# Mutating a nanobody against a DUF2203 protein

The target is a DUF2203 domain-containing protein from an Elusimicrobiota bacterium.

Target sequence: MRYFSVKEAEALIGDLEEIFARARALRDQAEKKAQNVRALEEADTDPASAALERGQLMFLANGINECLGQVAALGAVPKGLDPALVDFPHRLDGREVYLCWSAGEKNISHYHGIEEGFGGRTPLPKKKAAS

Starting nanobody, numbered sequentially: QVQLQESGGGLVQAGGSLRLSCTYSGQLFLNPFMGWFRQAPGKERETVATILTFVGFTQYADAVKGRFTISRDNAKDTVYLEMNSLKPEDTAVYYCASIHKFNEDEPNANWGQGTQVTVSS

Structure prediction before any mutation:
């Protein structure tokens, strides 16, 4: 498991924003495709078109998973897509915590304990160098 | 590696209801398909319901349509199977699994021990 400093995690924010923007765009396309598949299957008049649309839906779903795999390859932990959430393993005063980030946040400003989630997150101490 | 834990099985009278839970440890978003499967004594494991985890697209075996509902709670890393109007023929061990159509690096049918559902007449 890779541990991140706050600076290391912040350095990834730009890449994470791009990855999640693409993942959410694919999710939006997949939702529309799922509606098409459902309609074709309910009509039950064109099984070839339904099969084609389902294959395209699966392709989009795999694309979303690839995006989340890219987050994991950076050593971060993708926790959600809507909202887009990422945890970074971090050591704070000798204990393991997760730095947490949600898409749109400009900085890494919060952490939570291993057994807690985004909703239980705590502000980090000031980022200024003390000495 | 994803670890799967099924729960919620038990004994129930015909016409009753149960909710099964499948909780992941690990990276839920690496599993585009999730499903519930069942195996009755002396029979092969069969698909009960599947869900695409990112878009909520669901499919059901004919035998359970209208009675069972698969759903996902993103906040809890949990997939559910709501089973209503249960029949004795629903008696089986129920398994949760991820299905990876694109992942060729590792076989990922991560079968747990399952959870027993017994429906008495």
């Amino acid at each position: 498991m890779r541990y991140f400093s706050v600076k290391e995690a912040e350095a990834l924010i730009g890449d994470l924003e791009e990855i999640f923007a693409r993942a959410r765009a694919l999710r939006d396309q997949a939702e529309k495709k799922a509606q098409n598949v459902r309609a074709l299957e309910e009509a039950d008049t064109d099984p070839a078109s339904a099969a084609l649309e389902r294959g395209q839906l699966m392709f989009l779903a795999n694309g979303i998973n690839e995006c989340l795999g890219q987050v994991a390859a950076l050593g971060a932990v993708p926790k959600g897509l809507d909202p887009a959430l990422v945890d970074f393993p971090h050591r704070l005063d000798g204990r393991e915590v997760y730095l947490c980030w949600s898409a749109g946040e400009k900085n890494i400003s919060h952490y939570h304990g291993i057994e807690e989630g985004f909703g239980g997150r705590t502000p980090l101490p000031k980022k200024k160098a003390a000495s | 590696q994803v670890q799967l834990q099924e729960s919620g099985g038990g004994l129930v009278q015909a016409g009753g209801s149960l909710r099964l839970s499948c909780t992941y440890s690990g990276q839920l978003f690496l599993n585009p398909f999730m499903g519930w499967f069942r195996q009755a004594p002396g029979k092969e494991r069969e698909t009960v319901a599947t869900i695409l985890t990112f878009v909520g697209f669901t499919q059901y075996a004919d035998a359970v349509k209208g009675r069972f509902t698969i759903s996902r709670d993103n906040a809890k890393d949990t997939v559910y199977l709501e089973m209503n109007s249960l029949k004795p023929e629903d008696t089986a061990v129920y398994y949760c699994a991820s299905i990876h159509k694109f992942n060729e690096d590792e076989p990922n049918a991560n079968w747990g021990q399952g959870t027993q559902v017994t429906v008495s007449s």

All structures here are computed rather than measured, and each binding change reflects how a prediction model rates that variant's interface.

## Phe54 to Arg

Changing the nanobody's Phe54 to Arg, in CDR2, makes predicted affinity fall sharply. The phenyl ring rests on target Ile64 and Leu68, whereas the mutant cannot be placed reliably on the target. This hydrophobic patch probably accommodates a charge poorly.

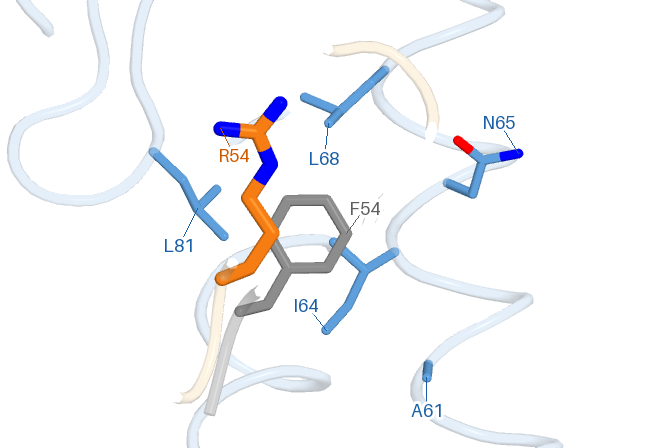
Phe54 to Arg near target Ile64 and Leu68, with the old side chain gray, the new one orange and target residues blue. In every panel, a dashed line is a polar contact in that particular model; the description keeps to bonds found in a majority of the models.

## Gly56 to Asp

Gly56 to Asp, also in CDR2, is favored by the calculation and becomes the current lead. Glycine only grazes target Arg38, while aspartate hydrogen-bonds through its backbone to target Glu31. That bond may outweigh the closeness of two negative charges and the loss of binder Phe29's contacts with target Lys79 and Gly80.

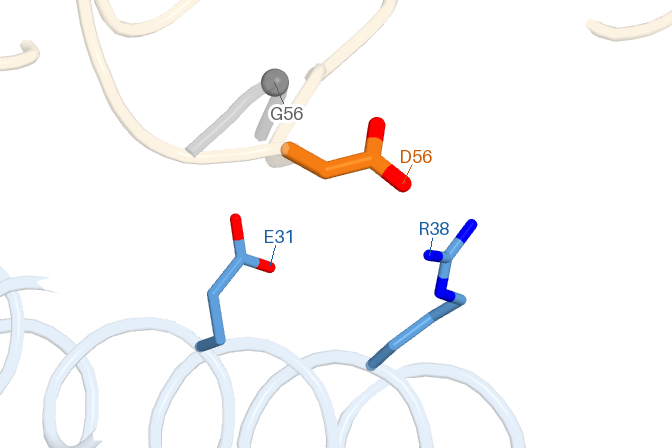
Gly56 to Asp beside target Glu31 and Arg38.

## Phe33 to Ala and Phe57 to Tyr

This pair is expected to enhance affinity, and both mutations are carried forward. In CDR1, Ala33 gives up phenylalanine's contact with target Met58. In CDR2, Tyr57 keeps the ring's packing on target Ala34, Val37 and Leu57, extends it to Arg38 and Met58, and both touches and hydrogen-bonds to Glu41 and Arg54. A hydroxyl suits these charged neighbors, though this mutant cannot separate the two mutations' effects.

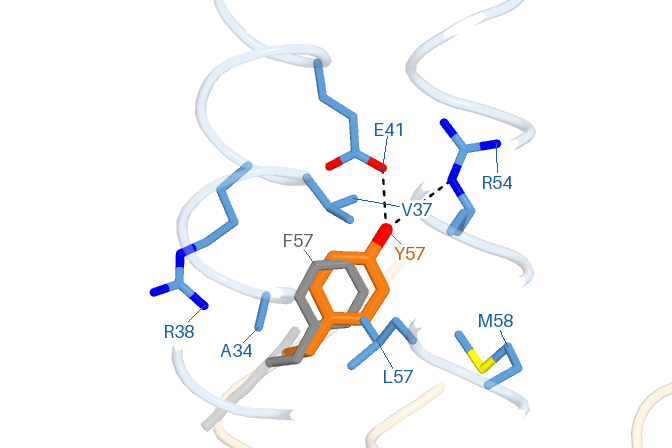
Phe57 to Tyr among target Ala34, Val37, Glu41, Arg54 and Leu57.

## Asn31 to His

Asn31 to His, in CDR1, leaves predicted affinity essentially unchanged and is not kept. Both residues bond to target Asn65 through their backbone, which may explain why the side chain makes little difference.

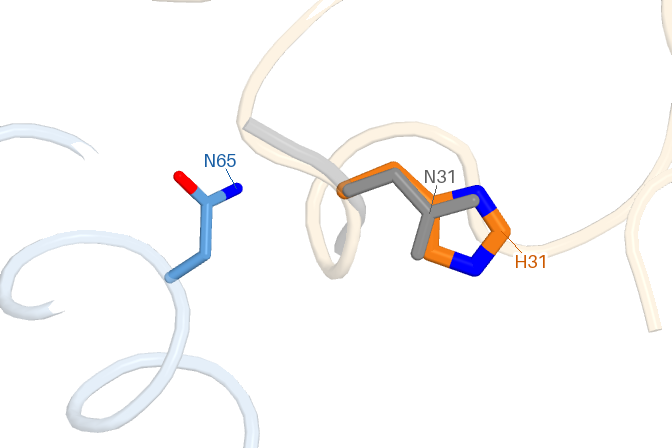
Asn31 to His beside target Asn65.

## Leu52 to Val, Val55 to Thr, Tyr57 to Asn and Lys101 to Thr

The quadruple mutant is a far poorer predicted binder, with no dependable binding arrangement. In the current lead, CDR2's Leu52 touches target Leu57 and Met58, Val55 touches target Ala30 and Glu31, and Tyr57 holds its broad network, while CDR3's Lys101 merely brushes target Asn62. Smaller or more polar CDR2 side chains plausibly remove too much hydrophobic packing.

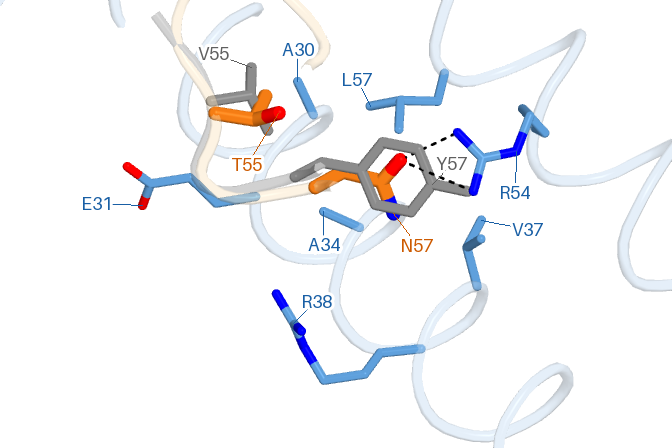
Tyr57 to Asn and Val55 to Thr near target Ala30, Glu31, Val37 and Leu57.

## Leu30 to Pro and Phe54 to Trp

The calculation disfavors this combination. In CDR1, Leu30 packs against target Leu68 and makes a backbone hydrogen bond to Asn65; proline, which has no amide hydrogen, does neither. Trp54 retains target Ile64, Leu68 and Leu81 but loses Asn65, as does the backbone of binder Phe29. A weaker hold on Asn65 may be the shared cost.

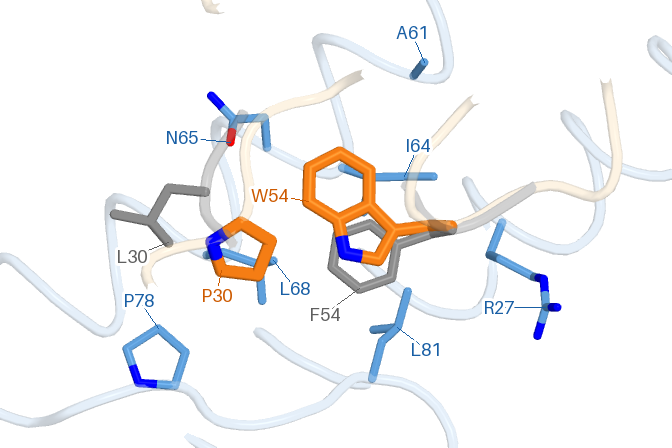
Phe54 to Trp and Leu30 to Pro around target Ile64, Asn65, Leu68 and Leu81.

## Pro32 to Phe

With Pro32 to Phe in CDR1, predicted affinity rises, giving a new lead. Proline touches target Ala61 and Asn65, whereas the larger ring spans Met58, Ala61 and Asn62. Binder Phe102 also gains contact with Asn62. Fuller coverage of this helix seems to outweigh the loss of binder Phe29's bond to Asn65 and Leu52's contact with target Leu57.

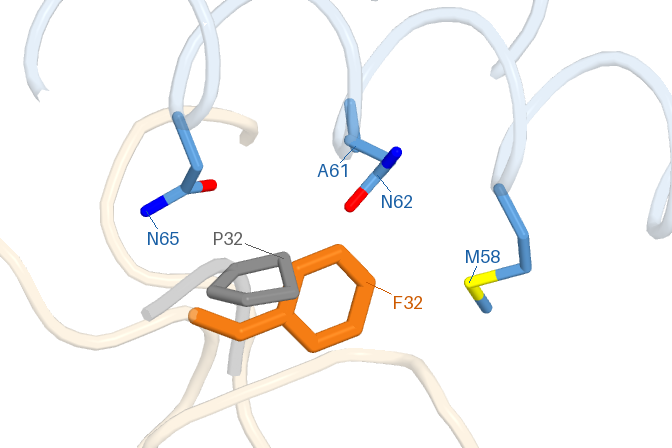
Pro32 to Phe against target Met58, Ala61, Asn62 and Asn65.

## Phe29 to Val

Phe29 to Val, in CDR1, is about level by the score, so phenylalanine stays. The ring lies on target Lys79 and Gly80 in the current lead, and valine settles on Pro78 instead. This strand apparently accepts either hydrophobic partner.

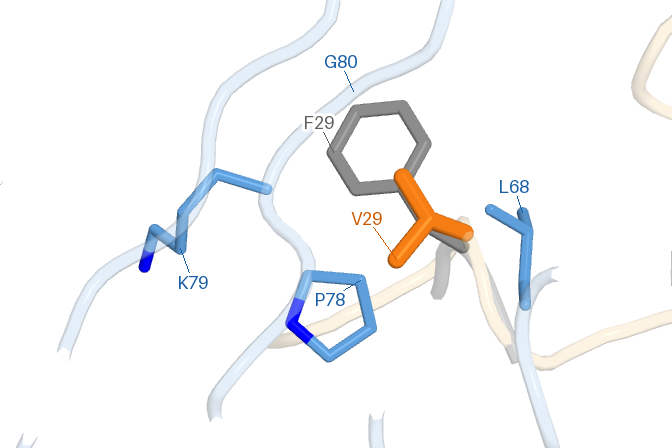
Phe29 to Val by target Pro78, Lys79 and Gly80.

## Phe29 to Tyr, Phe54 to Val, Asp56 to Arg and Tyr57 to Thr

Together these mutations are expected to reduce affinity. Tyr29 adds contact with target Leu68, but Val54 reaches only target Ala61 and Ile64. Arg56 loses aspartate's backbone bonds to target Glu31 and Arg38, and Thr57 retains only target Leu57. New contacts from binder Thr58 and Gln59 to target Arg54 apparently cannot make up the difference.

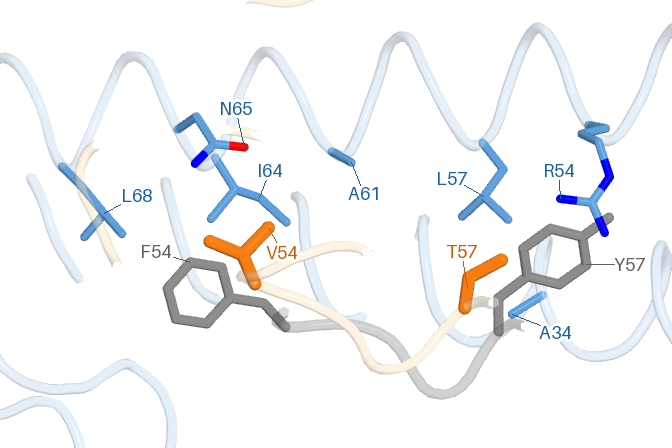
Tyr57 to Thr and Phe54 to Val near target Leu57, Ala61 and Ile64.

## Asn31 to Thr

Asn31 to Thr makes no appreciable difference to the prediction and is set aside. The backbone bond to target Asn65 persists, as it does with histidine. Binder Phe29 gains contacts with target Asn65 and Leu68, without evident benefit.

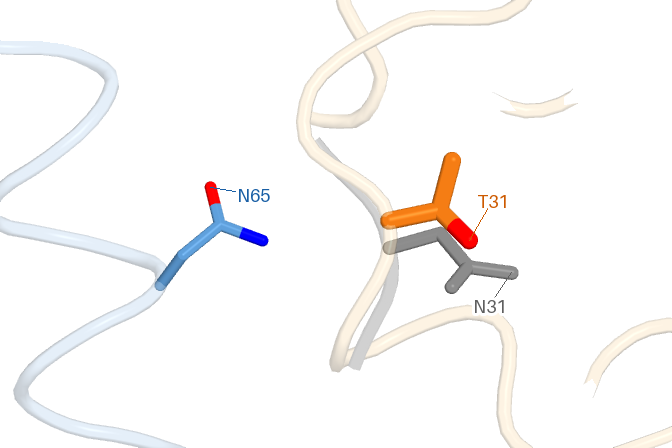
Asn31 to Thr beside target Asn65.

## Tyr57 to Thr

On its own, Tyr57 to Thr is strongly disfavored by the calculation. Threonine touches only target Leu57, giving up the remaining packing and the hydrogen bonds to Glu41 and Arg54. Neighboring binder Asp56 loses its backbone bonds too, suggesting that the long aromatic side chain helps seat the whole loop.

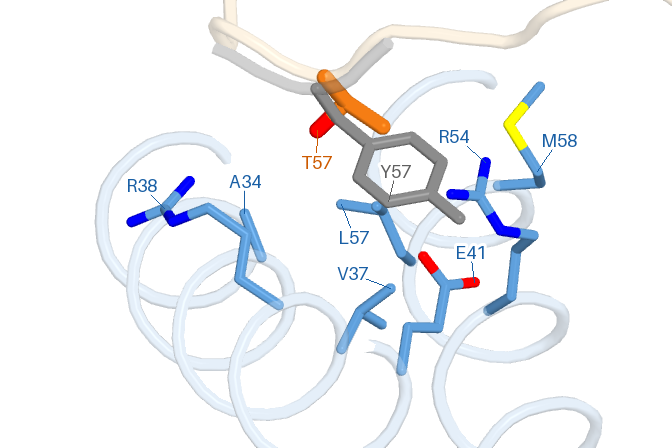
Tyr57 to Thr among target Val37, Glu41, Arg54 and Leu57.

## Phe29 to Tyr, Phe32 to Lys, Leu52 to Phe and Phe54 to Leu

This mutant is inferior by the score. Tyr29 adds hydrogen bonds to target Asn65 and the Lys79 backbone, and Phe52 adds packing on target Leu57 and Ala61. However, Lys32 leaves target Met58 and Ala61, Leu54 misses target Leu81, and binder Tyr57 loses its bond to target Arg54. Losses at these central sites may matter more than the gains.

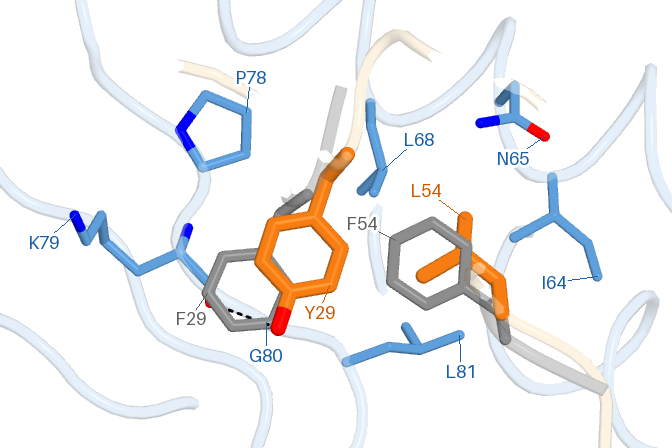
Phe54 to Leu and Phe29 to Tyr near target Leu68, Lys79 and Leu81.

## Asn31 to Ile, His100 to Ala, Lys101 to Gln and Asn108 to Pro

These four mutations yield a better predicted binder, which becomes the current lead. Ile31 keeps the backbone bond to target Asn65, and the three CDR3 positions have no stable target contact before or after. Elsewhere, binder Leu28 gains packing on target Leu68 and Lys79, and Phe29 regains its bond to Asn65. The benefit may come indirectly from loop shape, but the mutated residues' own contacts do not explain it.

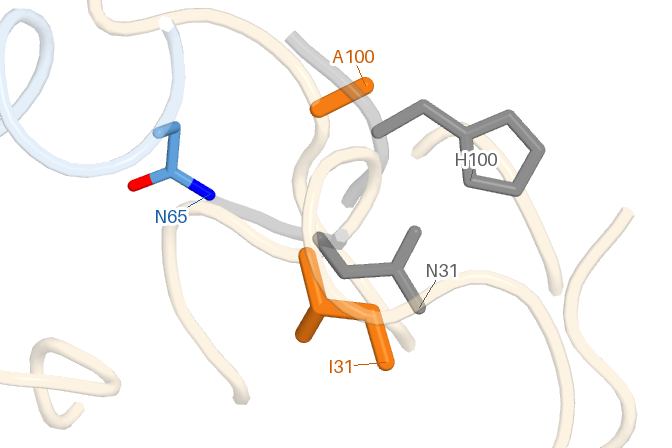
Asn31 to Ile and His100 to Ala, shown with target Asn65.

## Phe29 to Leu and Phe32 to Ala

Predicted affinity drops with this CDR1 pair. Phe29 now lies on target Leu68, Gly69 and Ala72, but leucine moves to Pro78 and Lys79, and binder Leu28 loses its packing. Ala32 only skims target Asn62 and Asn65, leaving Met58 and Ala61. Since valine is tolerated at 29 in an earlier lead, losing the ring at 32 is the likelier cause.

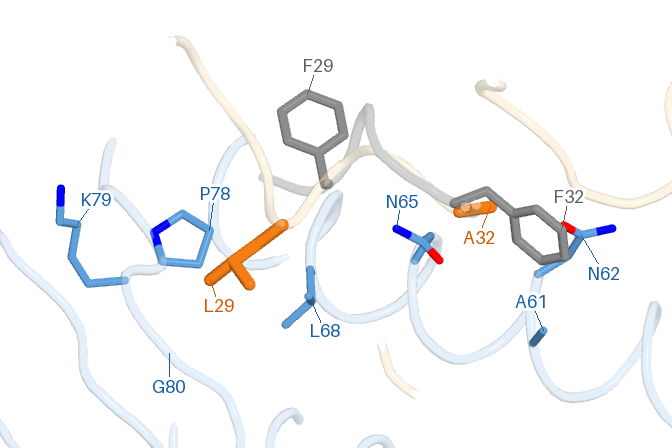
Phe29 to Leu and Phe32 to Ala near target Ala61, Asn62, Leu68 and Pro78.

## Phe29 to Tyr and Leu52 to Lys

The double mutant is a poorer predicted binder. Tyr29 reproduces phenylalanine's contacts, and Lys52 touches target Met58 as leucine does, though binder Leu28 loses target Leu68. These contacts explain little; a charge against hydrophobic methionine may be costly.

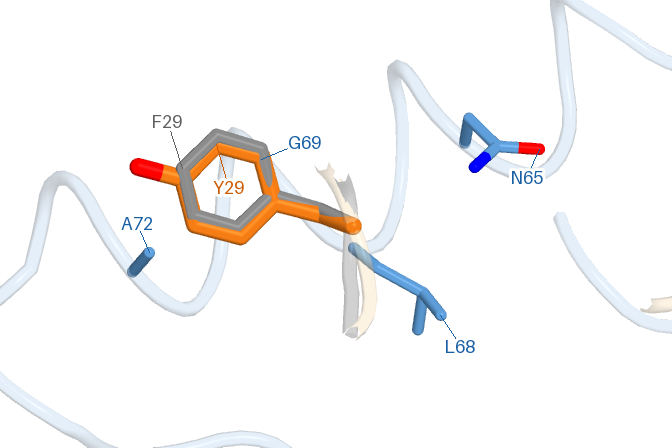
Phe29 to Tyr against target Asn65, Leu68, Gly69 and Ala72.

## Leu28 to Arg, Leu30 to Ile, Leu52 to Ile and Tyr57 to His

This set is expected to reduce affinity greatly. The nanobody shifts position: Arg28 loses leucine's packing on target Leu68 and Lys79, while Ile30 picks up those residues and bonds to the Pro78 backbone. Ile52 still touches target Met58, but His57 keeps only target Leu57. The resemblance to Thr57 suggests that losing tyrosine contributes heavily.

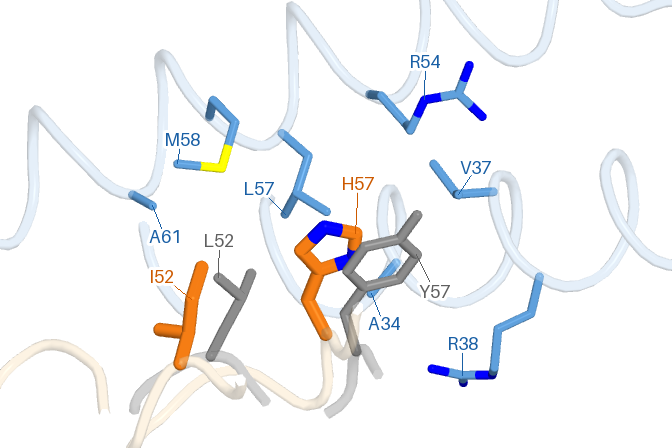
Tyr57 to His and Leu52 to Ile near target Arg54, Leu57 and Met58.

## Leu52 to Trp and Tyr57 to Phe

These two CDR2 mutations are disfavored by the calculation. Trp52 adds target Leu57 and Ala61 to its Met58 contact, while binder Phe32 loses Met58, perhaps through crowding. Phe57 preserves much of tyrosine's packing but cannot hydrogen-bond to target Glu41 or Arg54. Either mutation could be responsible.

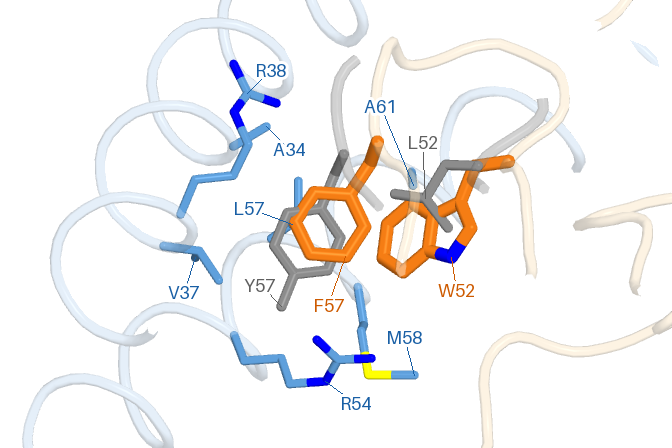
Tyr57 to Phe and Leu52 to Trp near target Val37, Arg54, Leu57 and Met58.

## What the target wants from a binder

The best design overall carries Ile31, Phe32, Ala33, Asp56, Tyr57, Ala100, Gln101 and Pro108. It is a far better predicted binder than the start, with a confidently modelled interface.

Final sequence: QVQLQESGGGLVQAGGSLRLSCTYSGQLFLIFAMGWFRQAPGKERETVATILTFVDYTQYADAVKGRFTISRDNAKDTVYLEMNSLKPEDTAVYYCASIAQFNEDEPPANWGQGTQVTVSS

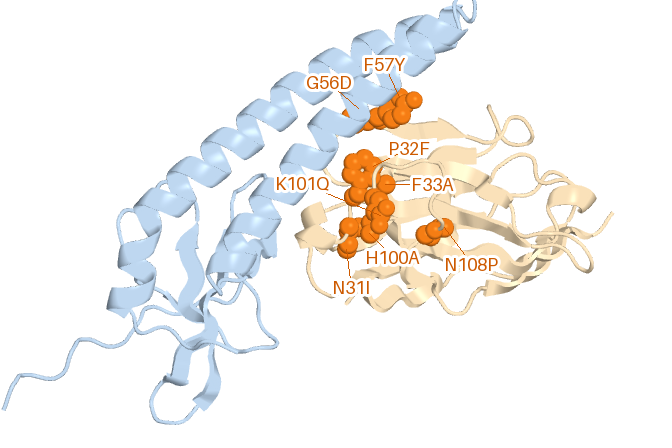
The final complex, with the target pale blue, the binder pale orange and side chains that differ from the start as orange spheres.

The predictions favor aromatic side chains laid across the target's helices. Binder Tyr57 combines packing around target Val37 and Leu57 with hydrogen bonds to Glu41 and Arg54. Binder Phe54 covers target Ile64, Leu68 and Leu81, and Phe32 covers Met58, Ala61 and Asn62.

Hydrophobic binder residues at 28, 29, 52, 55 and 102 surround these anchors. Backbone hydrogen bonds link binder Asp56 to target Glu31 and Arg38, and positions 29 and 31 to target Asn65. Position 31 accepts varied side chains.

The calculations argue most clearly against arginine at binder position 54 and a short side chain at 57. Replacing Phe32 or Leu52 also looks unpromising, though that evidence comes only from combined mutations.